# Designing an antibody Fv against anti-sigma F factor

The site on anti-sigma F factor from Bacillales posed a problem of mixed chemistry. Loops rich in acidic residues lay beside strands bearing polar, basic and nonpolar side chains, and a binder had to make up for the water it displaced from both. All structures and binding effects described here were computed, not measured.

Target sequence: MKNKMQLQFTARSRNESFARVRVAAFVAQLDPTLDELTGNQTVVSEAVTNAIIHGYEENPDGMVYVSAAICDDGTVEITVRDEGKGIADIEEARQPSFTTKPELERAGMGFTIMENFMDDVEIQSQQESGTIIRLKKHLALKNALCN

Starting Fv: VH: QVQLQQSGPGLVKPSGTLSLTCAVSGASISSYARWSWVRQSPGRGLEWIGGIRYTGAALYSPSLKSRVTMSVDQPKNQFSLHLTSVTAADTAVYYCARYQGNEHYWGQGTLVTVSS VL: DIQLTQSPSSLSVSVGDRVTITCRASQANEYYLAWYQQKPGKAPKLLLYAADDLQSGVPSRFSGSGSGTDFTLTISSLQPEDFATYYCQHLFGPHFFGGGTKVEIK

Structure prediction before any mutation:
């Protein structure tokens, strides 16, 4: 049985740090290494910032939804969702060579950063429907069991 | 609390234009919600017509998109539906709705009959 | 376009029965899956959001589950006020509804 948490908050820049800290505290139950915890905080920061800045352009009526699930086997799953503008060409934005498109880097997308820290990054987005980013990491744990 | 109040004629002639307005109170139309229209023919299921953001960006049902437009009037805090070239098949109860996350608010519904 | 297939189309049941309604989609995201109750002459009322997130004020006998392509709404012990039509809706891209399930008294 997975241990789960959910947060929701308005698209205000101050809420990025709130989300980062709350998810980190939740994942800390698995006793991750410092590098694992720091990576988790970095990807949550990037994903939430994408929702606030890119998704809603800091419209305070926009809502960001964050969920996390952890298992004793070391599996961490994090989802960040918005209902904002969406990304018109998600496949192009995800490509590694997309770093030659500085406009997306300036918009704070951070997909390369997320892929560097996580085992899996799934992005689903459509114009005017919003974006959902799913992040999965398998921590190196001692004596862990999820069943 | 958010309330949606519908207005518009309940009878439209064939080939005419169905026009409905939804007045919003308790929230700003300029929020990042989806301002939507849904209809239901007598004794049948719910059919999504489309939705619009305060920016004017709209998404319409593929089956209706050639005949439908939506608009937002920010000063009046209202949004509207226009459906052209109506036939008897467009006779339905029309609802406006506000969608944002788990906050779903619905108007009372307006029966619009397409008849000579 | 995502198609939502809702089954059964109708149920004839008694007060106290457990009711299960299914919504199947070719590619759905559970975070965008909602369930509604509609009584005749009334606007739909949201019961569940994100597949299993129960709305405030909705009785705990209502629950949802599912992910991927298969989603269910369960009423653990049907009450007289639960006779209604139930719809699923997917709120990503076009906001298509399922075909509805009418729950009737036996």
């Amino acid at each position: 049985m997975k241990n789960k948490m959910q947060l929701q908050f308005t698209a205000r820049s101050r809420n990025e740090s709130f989300a980062r800290v709350r998810v980190a505290a939740f994942v800390a139950q698995l006793d991750p290494t410092l590098d694992e915890l720091t990576g988790n905080q970095t990807v949550v920061s990037e994903a939430v910032t994408n929702a606030i800045i890119h998704g809603y352009e800091e419209n305070p009526d926009g809502m960001v939804y964050v969920s996390a699930a952890i298992c004793d086997d070391g599996t961490v799953e994090i989802t960040v969702r918005d209902e904002g503008k969406g990304i018109a060409d998600i496949e192009e934005a995800r490509q590694p060579s997309f770093t030659t498109k500085p406009e997306l880097e300036r918009a704070g997308m951070g997909f390369t950063i997320m892929e560097n820290f996580m085992d899996d990054v799934e992005i689903q987005s459509q114009q005017e429907s919003g974006t959902i980013i799913r992040l999965k990491k398998h921590l190196a744990l001692k004596n862990a069991l999820c069943n | 609390q958010v309330q949606l109040q519908q207005s518009g004629p309940g009878l439209v002639k064939p080939s005419g234009t169905l026009s409905l307005t939804c007045a919003v109170s308790g929230a700003s139309i300029s929020s990042y919600a989806r301002w939507s229209w849904v209809r239901q023919s007598p004794g049948r299921g719910l059919e999504w017509i489309g939705g619009i953001r305060y920016t004017g960006a709209a998404l319409y049902s593929p089956s209706l998109k050639s005949r439908v437009t939506m608009s937002v009037d920010q000063p009046k805090n209202q949004f509207s539906l226009h459906l052209t070239s109506v036939t008897a098949a467009d006779t339905a109860v029309y609802y406006c709705a506000r969608y944002q996350g788990n906050e779903h608010y619905w108007g009372q519904g307006t029966l619009v009959t397409v008849s000579s | 376009d995502i198609q939502l297939t809702q089954s059964p189309s109708s149920l004839s049941v008694s007060v106290g029965d457990r009711v299960t309604i299914t919504c199947r989609a070719s590619q759905a995201n559970e975070y965008y899956l909602a369930w509604y109750q509609q009584k005749p002459g009334k606007a739909p009322k949201l019961l569940l959001y994100a597949a299993d997130d129960l709305q405030s004020g909705v009785p705990s006998r209502f629950s949802g589950s599912g992910s991927g392509t298969d989603f269910t709404l369960t009423i653990s012990s049907l009450q007289p006020e639960d006779f209604a039509t139930y719809y699923c809706q997917h709120l990503f891209g076009p906001h298509f509804f399922g075909g509805g399930t009418k729950v009737e008294i036996k």

H: and L: mark the binder's heavy and light chains, and unprefixed residues belong to the target. Numbering is sequential along each chain and follows no antibody scheme. The starting Fv was the first lead.

## 1. L:G93Q

The L:G93Q mutant looked like a large step backward in predicted binding. L:Gly93, in CDR-L3, had hydrogen-bonded to Ser129 through its backbone, whereas the variant could not be placed reliably. Glycine takes little room and allows unusual backbone angles, and this close approach may have needed either property.

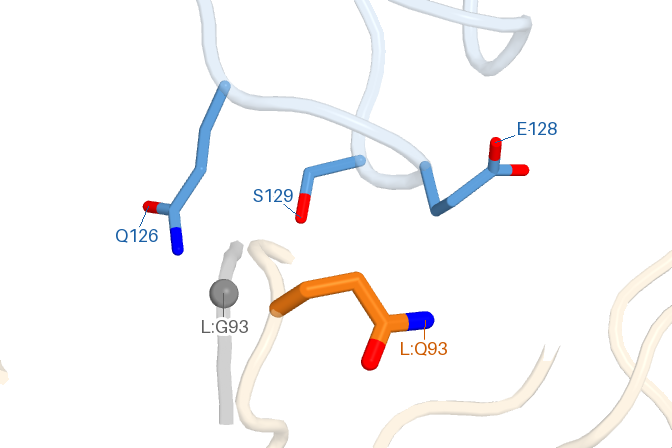
L:G93Q laid onto the earlier pose near Gln126, Glu128 and Ser129, with the old side chain gray, the new one orange and target residues blue. The close-ups each come from a single predicted structure, whose polar contacts are dashed; the description keeps to bonds found in a majority of the models.

## 2. H:G101D, L:Y31R and L:F92N

Introducing H:G101D, L:Y31R and L:F92N sharply lowered predicted affinity. No dependable pose emerged. In the current lead, the backbone of H:Gly101 (CDR-H3) bonded to Glu83, L:Tyr31 (CDR-L1) lay against Thr79, Arg81 and Ile132, and L:Phe92 (CDR-L3) covered Gln124, Ser125, Gln126 and Ser129. Charge repulsion and the loss of aromatic rings were both plausible causes, but could not be separated.

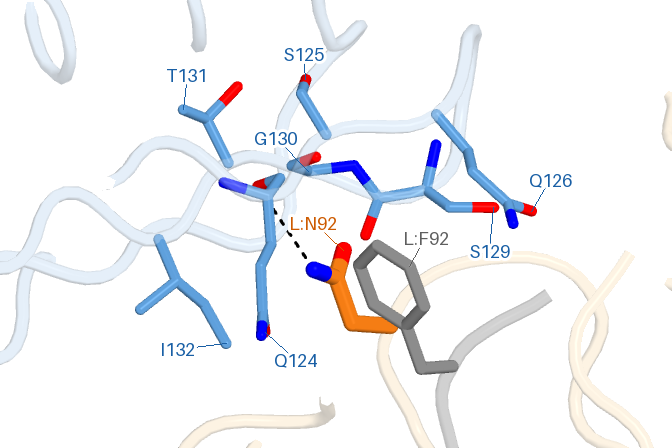
L:F92N beside the target stretches Gln124–Gln126 and Ser129–Ile132.

## 3. L:Y49F

Variant L:Y49F was modelled as about equivalent to the current lead, which was retained. The framework residue L:Tyr49 had hydrogen-bonded to Arg81 and Glu83, which phenylalanine only grazed. The salt bridge from H:Arg53 to Glu128 also disappeared. The hydroxyl apparently contributed little overall, perhaps because water could replace it.

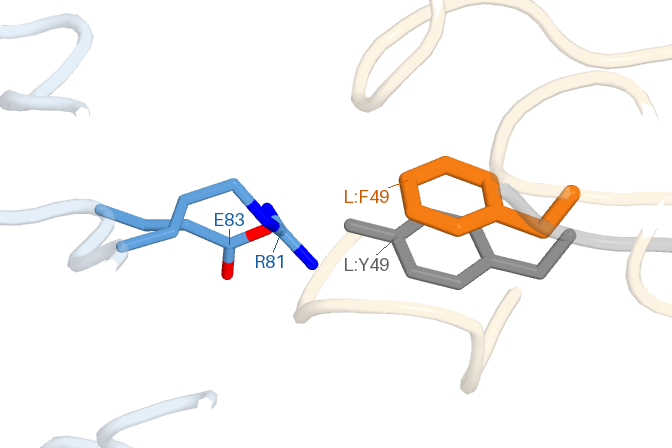
L:Y49F with Arg81 and Glu83.

## 4. H:Q100N

H:Q100N was predicted to disfavor complex formation. H:Gln100, in CDR-H3, had hydrogen-bonded to the backbone of Asp61, while asparagine merely brushed Glu83. The same amide on a shorter side chain probably could not reach its partner.

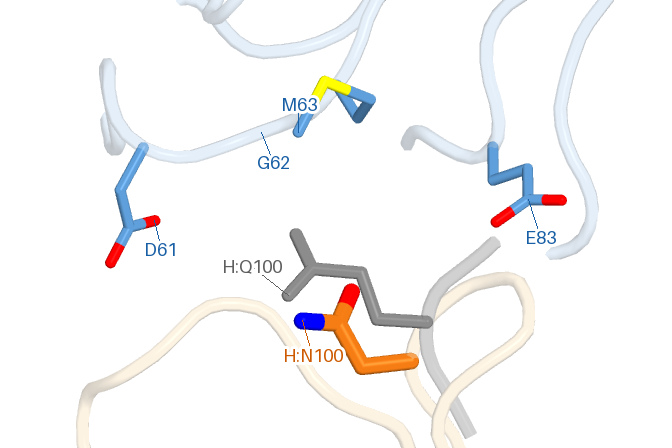
H:Q100N near Asp61, Gly62, Met63 and Glu83.

## 5. L:F92A

For L:F92A, the computed change in binding was a large decrease. With the ring that covered Gln124 through Gln126 and Ser129 cut to a methyl group, the model found no trustworthy pose. Even these polar strand residues seemed to need a broad, flat partner.

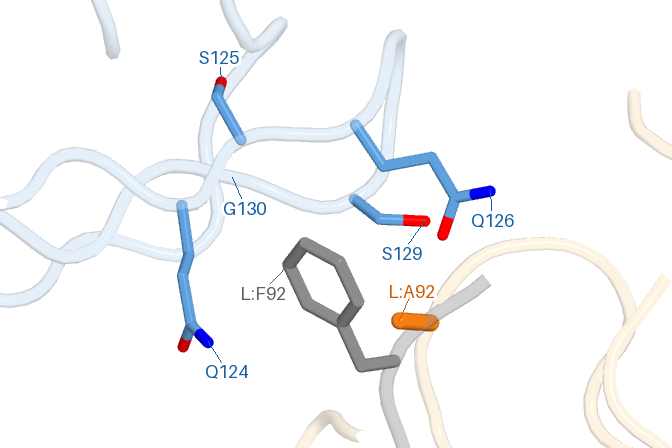
L:F92A with Gln124, Ser125, Gln126, Ser129 and Gly130.

## 6. H:Y32F, L:F92G and L:G93S

The mutant combining H:Y32F, L:F92G and L:G93S looked far worse in the predictions. Its placement was uncertain. H:Tyr32, in CDR-H1, had rested on Tyr56, Asn59 and Gly84. The other mutations hit CDR-L3 positions that had already proved sensitive, so the cost of removing this hydroxyl remained unknown.

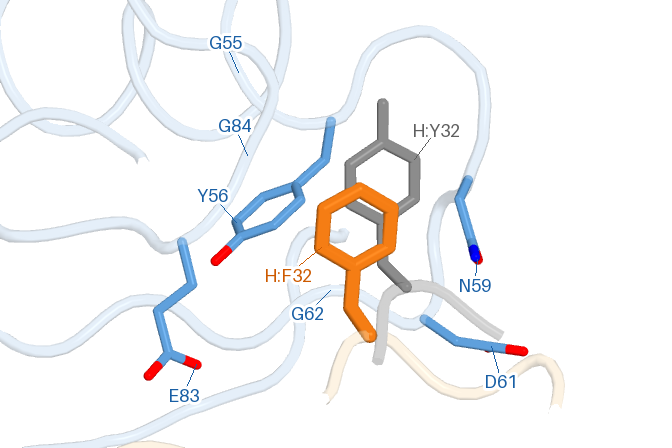
H:Y32F among Tyr56, Asn59, Asp61, Glu83 and Gly84.

## 7. H:A57R, H:Q100R and L:Y32F

Introducing H:A57R, H:Q100R and L:Y32F raised predicted affinity, and this variant became the current lead. In CDR-H2, H:Arg57 kept alanine's packing against Glu128 and added a salt bridge to it. H:Arg100 preserved the bond to the Asp61 backbone, and also packed against that residue and paired with its charge. In CDR-L1, L:Phe32 gave up tyrosine's bond to the Asp82 backbone but extended its packing from Arg81 to Glu83 and Ile132.

Long, positive side chains plausibly suited the acidic loops, although no single mutation could be credited.

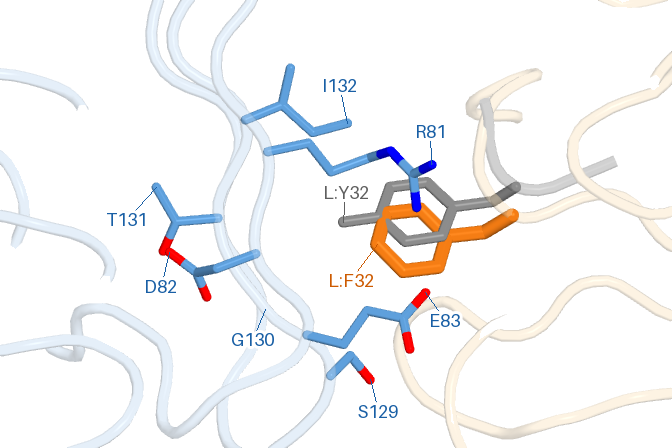
L:Y32F with Arg81, Asp82, Glu83, Ser129 and Ile132.

## 8. H:R34F

Variant H:R34F behaved as an improved binder in the model and took over as the current lead. H:Arg34, in CDR-H1, had packed against Glu128 and bonded to its backbone, whereas phenylalanine made only glancing contact. Meanwhile, H:Arg53 gained a hydrogen bond to the Gly84 backbone. The direct contacts did not explain the gain, though having fewer arginines crowded around Glu128 may have helped.

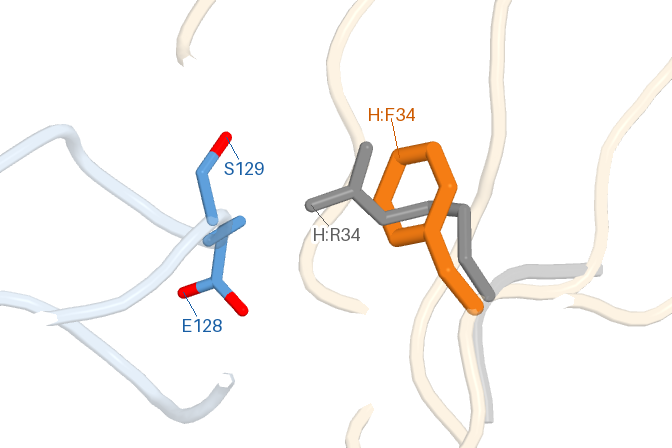
H:R34F near Glu128 and Ser129.

## 9. L:L91F

L:L91F was expected to favor complex formation and was carried into the current lead. Both leucine and phenylalanine at this CDR-L3 position had only marginal contact with Ser129. The gains appeared in the heavy chain, where H:Tyr32 now packed against and hydrogen-bonded to Glu57, and H:Phe34 settled onto Glu128. The larger ring may have acted indirectly by adjusting how the loops sat together.

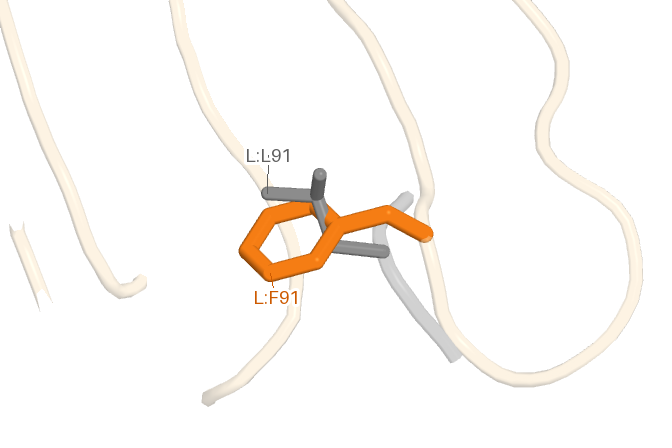
L:L91F, with no target residue close enough to be drawn.

## 10. H:S31K, H:R57N and L:E30R

With H:S31K, H:R57N and L:E30R together, computed binding decreased. H:Arg57 had by then formed salt bridges with Glu57 and Glu128 and packed against Lys85 and Glu128, but asparagine scarcely reached Glu128. In CDR-H1, H:Lys31 packed against Asp61, which serine had only skimmed. In CDR-L1, L:Glu30 had lightly touched Arg134, and its replacement found no stable partner. H:Tyr32 also lost its contacts with Glu57 and its backbone bond to Asp61.

The lost salt bridges were a likely contributor, although their effect was not isolated.

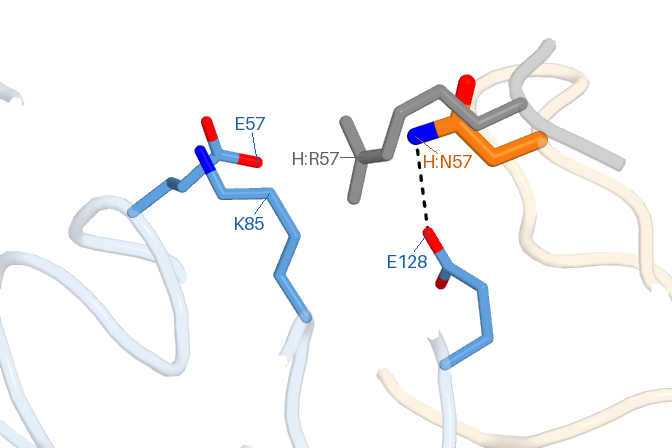
H:R57N with Glu57, Lys85 and Glu128.

## 11. L:G93I

The L:G93I mutant looked like a major setback for predicted binding. Replacing the glycine whose backbone bonded to Ser129 again left no credible pose. Polar glutamine and nonpolar isoleucine had fared alike, which pointed to space or backbone shape as the constraint.

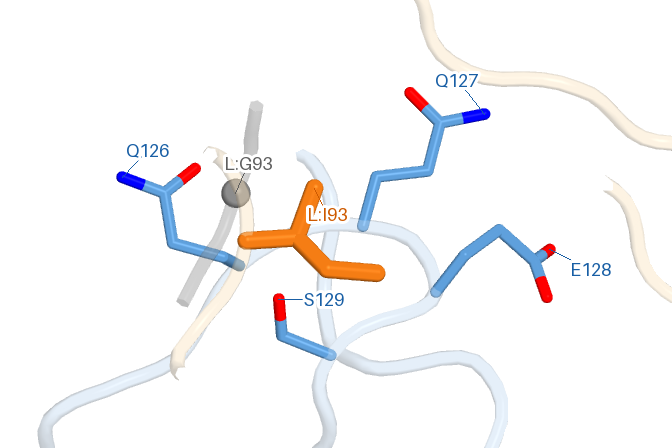
L:G93I beside Gln126, Gln127, Glu128 and Ser129.

## 12. L:Y31N

Introducing L:Y31N greatly lowered modelled affinity. L:Tyr31 had packed against Arg81 and Ile132, while asparagine held no lasting contact. H:Tyr32 also let go of Glu57, and H:Phe34 no longer packed against Glu128. An aromatic ring suits both arginine's flat charged group and isoleucine's hydrocarbon, and this one may have steadied the whole interface.

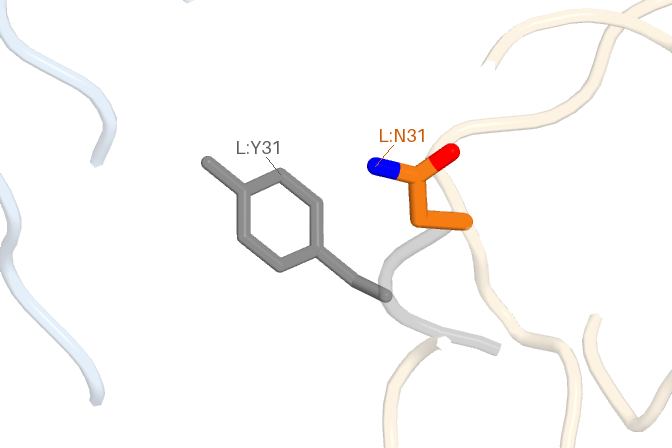
L:Y31N with the earlier binder laid onto the new pose and no target residue near enough to be drawn.

## 13. H:Y54H

Variant H:Y54H was predicted to bind about as well as the current lead and was not adopted. H:Tyr54, in CDR-H2, had hydrogen-bonded to Asn59, which the shorter histidine hardly contacted. Elsewhere, L:Glu30 gained a salt bridge to Arg134, and H:Arg100 stopped packing against Asp61. Either the Asn59 bond mattered little or these shifts offset its loss.

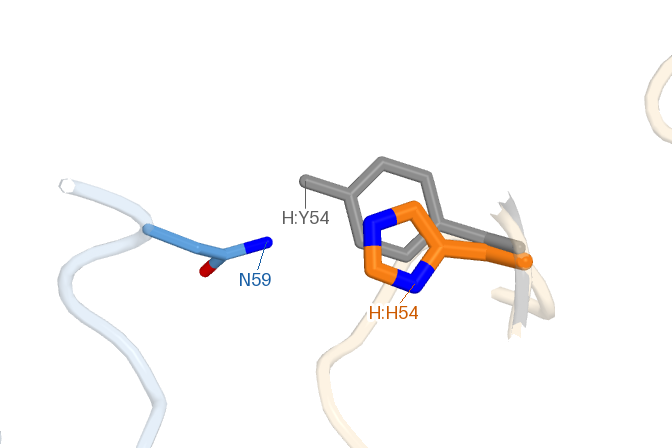
H:Y54H with Asn59.

## 14. L:F92W

L:F92W likely left complex formation about unchanged, according to the model, and the current lead stood. Tryptophan kept phenylalanine's contacts and reached Gly130 and Ile132 as well, but L:Asn29 lost its hydrogen bond to Gln124. Either ring seemed sufficient here, and extra bulk brought no clear benefit.

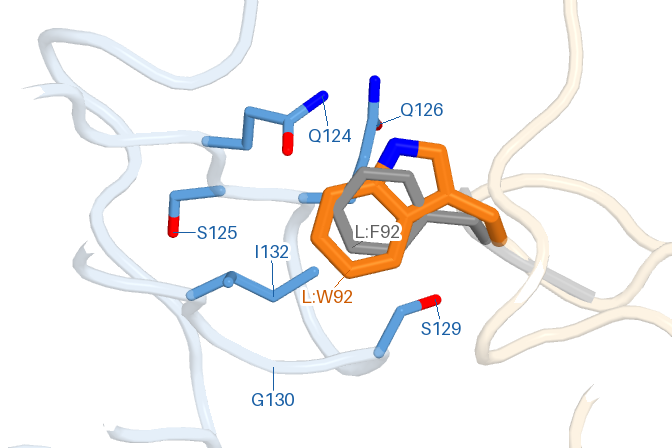
L:F92W with Gln124, Ser125, Gln126, Ser129, Gly130 and Ile132.

## The final design

Variant 9 was the best overall, carrying H:R34F, H:A57R, H:Q100R, L:Y32F and L:L91F. It was predicted to bind far better than the starting Fv, with a confidently modelled interface.

Final Fv: VH: QVQLQQSGPGLVKPSGTLSLTCAVSGASISSYAFWSWVRQSPGRGLEWIGGIRYTGRALYSPSLKSRVTMSVDQPKNQFSLHLTSVTAADTAVYYCARYRGNEHYWGQGTLVTVSS VL: DIQLTQSPSSLSVSVGDRVTITCRASQANEYFLAWYQQKPGKAPKLLLYAADDLQSGVPSRFSGSGSGTDFTLTISSLQPEDFATYYCQHFFGPHFFGGGTKVEIK

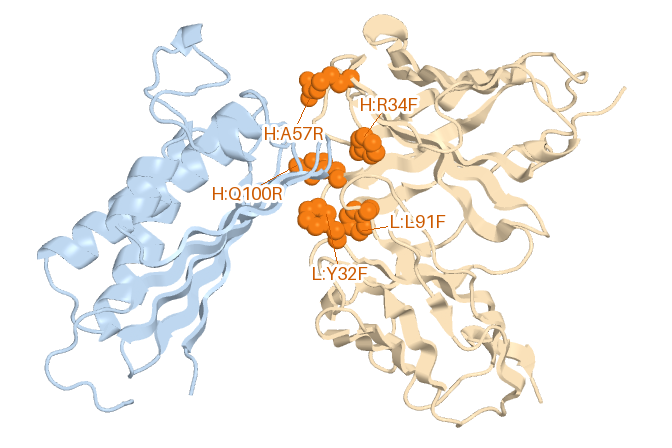
The final complex, with the target pale blue, the binder pale orange and side chains that differ from the start as orange spheres.

## What the target asked of a binder

On the strands, the predictions favored aromatic rings at L:31, against Arg81 and Ile132, and at L:92, across Gln124 through Gln126 and Ser129. They also favored glycine at L:93, with its backbone bonded to Ser129.

At the acidic loops, the preferred design placed arginine at H:57, facing Glu57 and Glu128, and at H:100, facing Asp61. These arrived together with L:Phe32, so their separate contributions were unresolved. Phenylalanine at H:34 and L:91 each improved predicted binding, possibly indirectly. H:Tyr32, H:Arg53 and H:Gly101 also contacted the loops but were never changed alone.

The hydrogen bonds from L:Tyr49 and H:Tyr54 each appeared dispensable. The predictions argued against adding a side chain at L:93, replacing the rings at L:31 or L:92 with small residues, or shortening H:100 so that it no longer reached Asp61.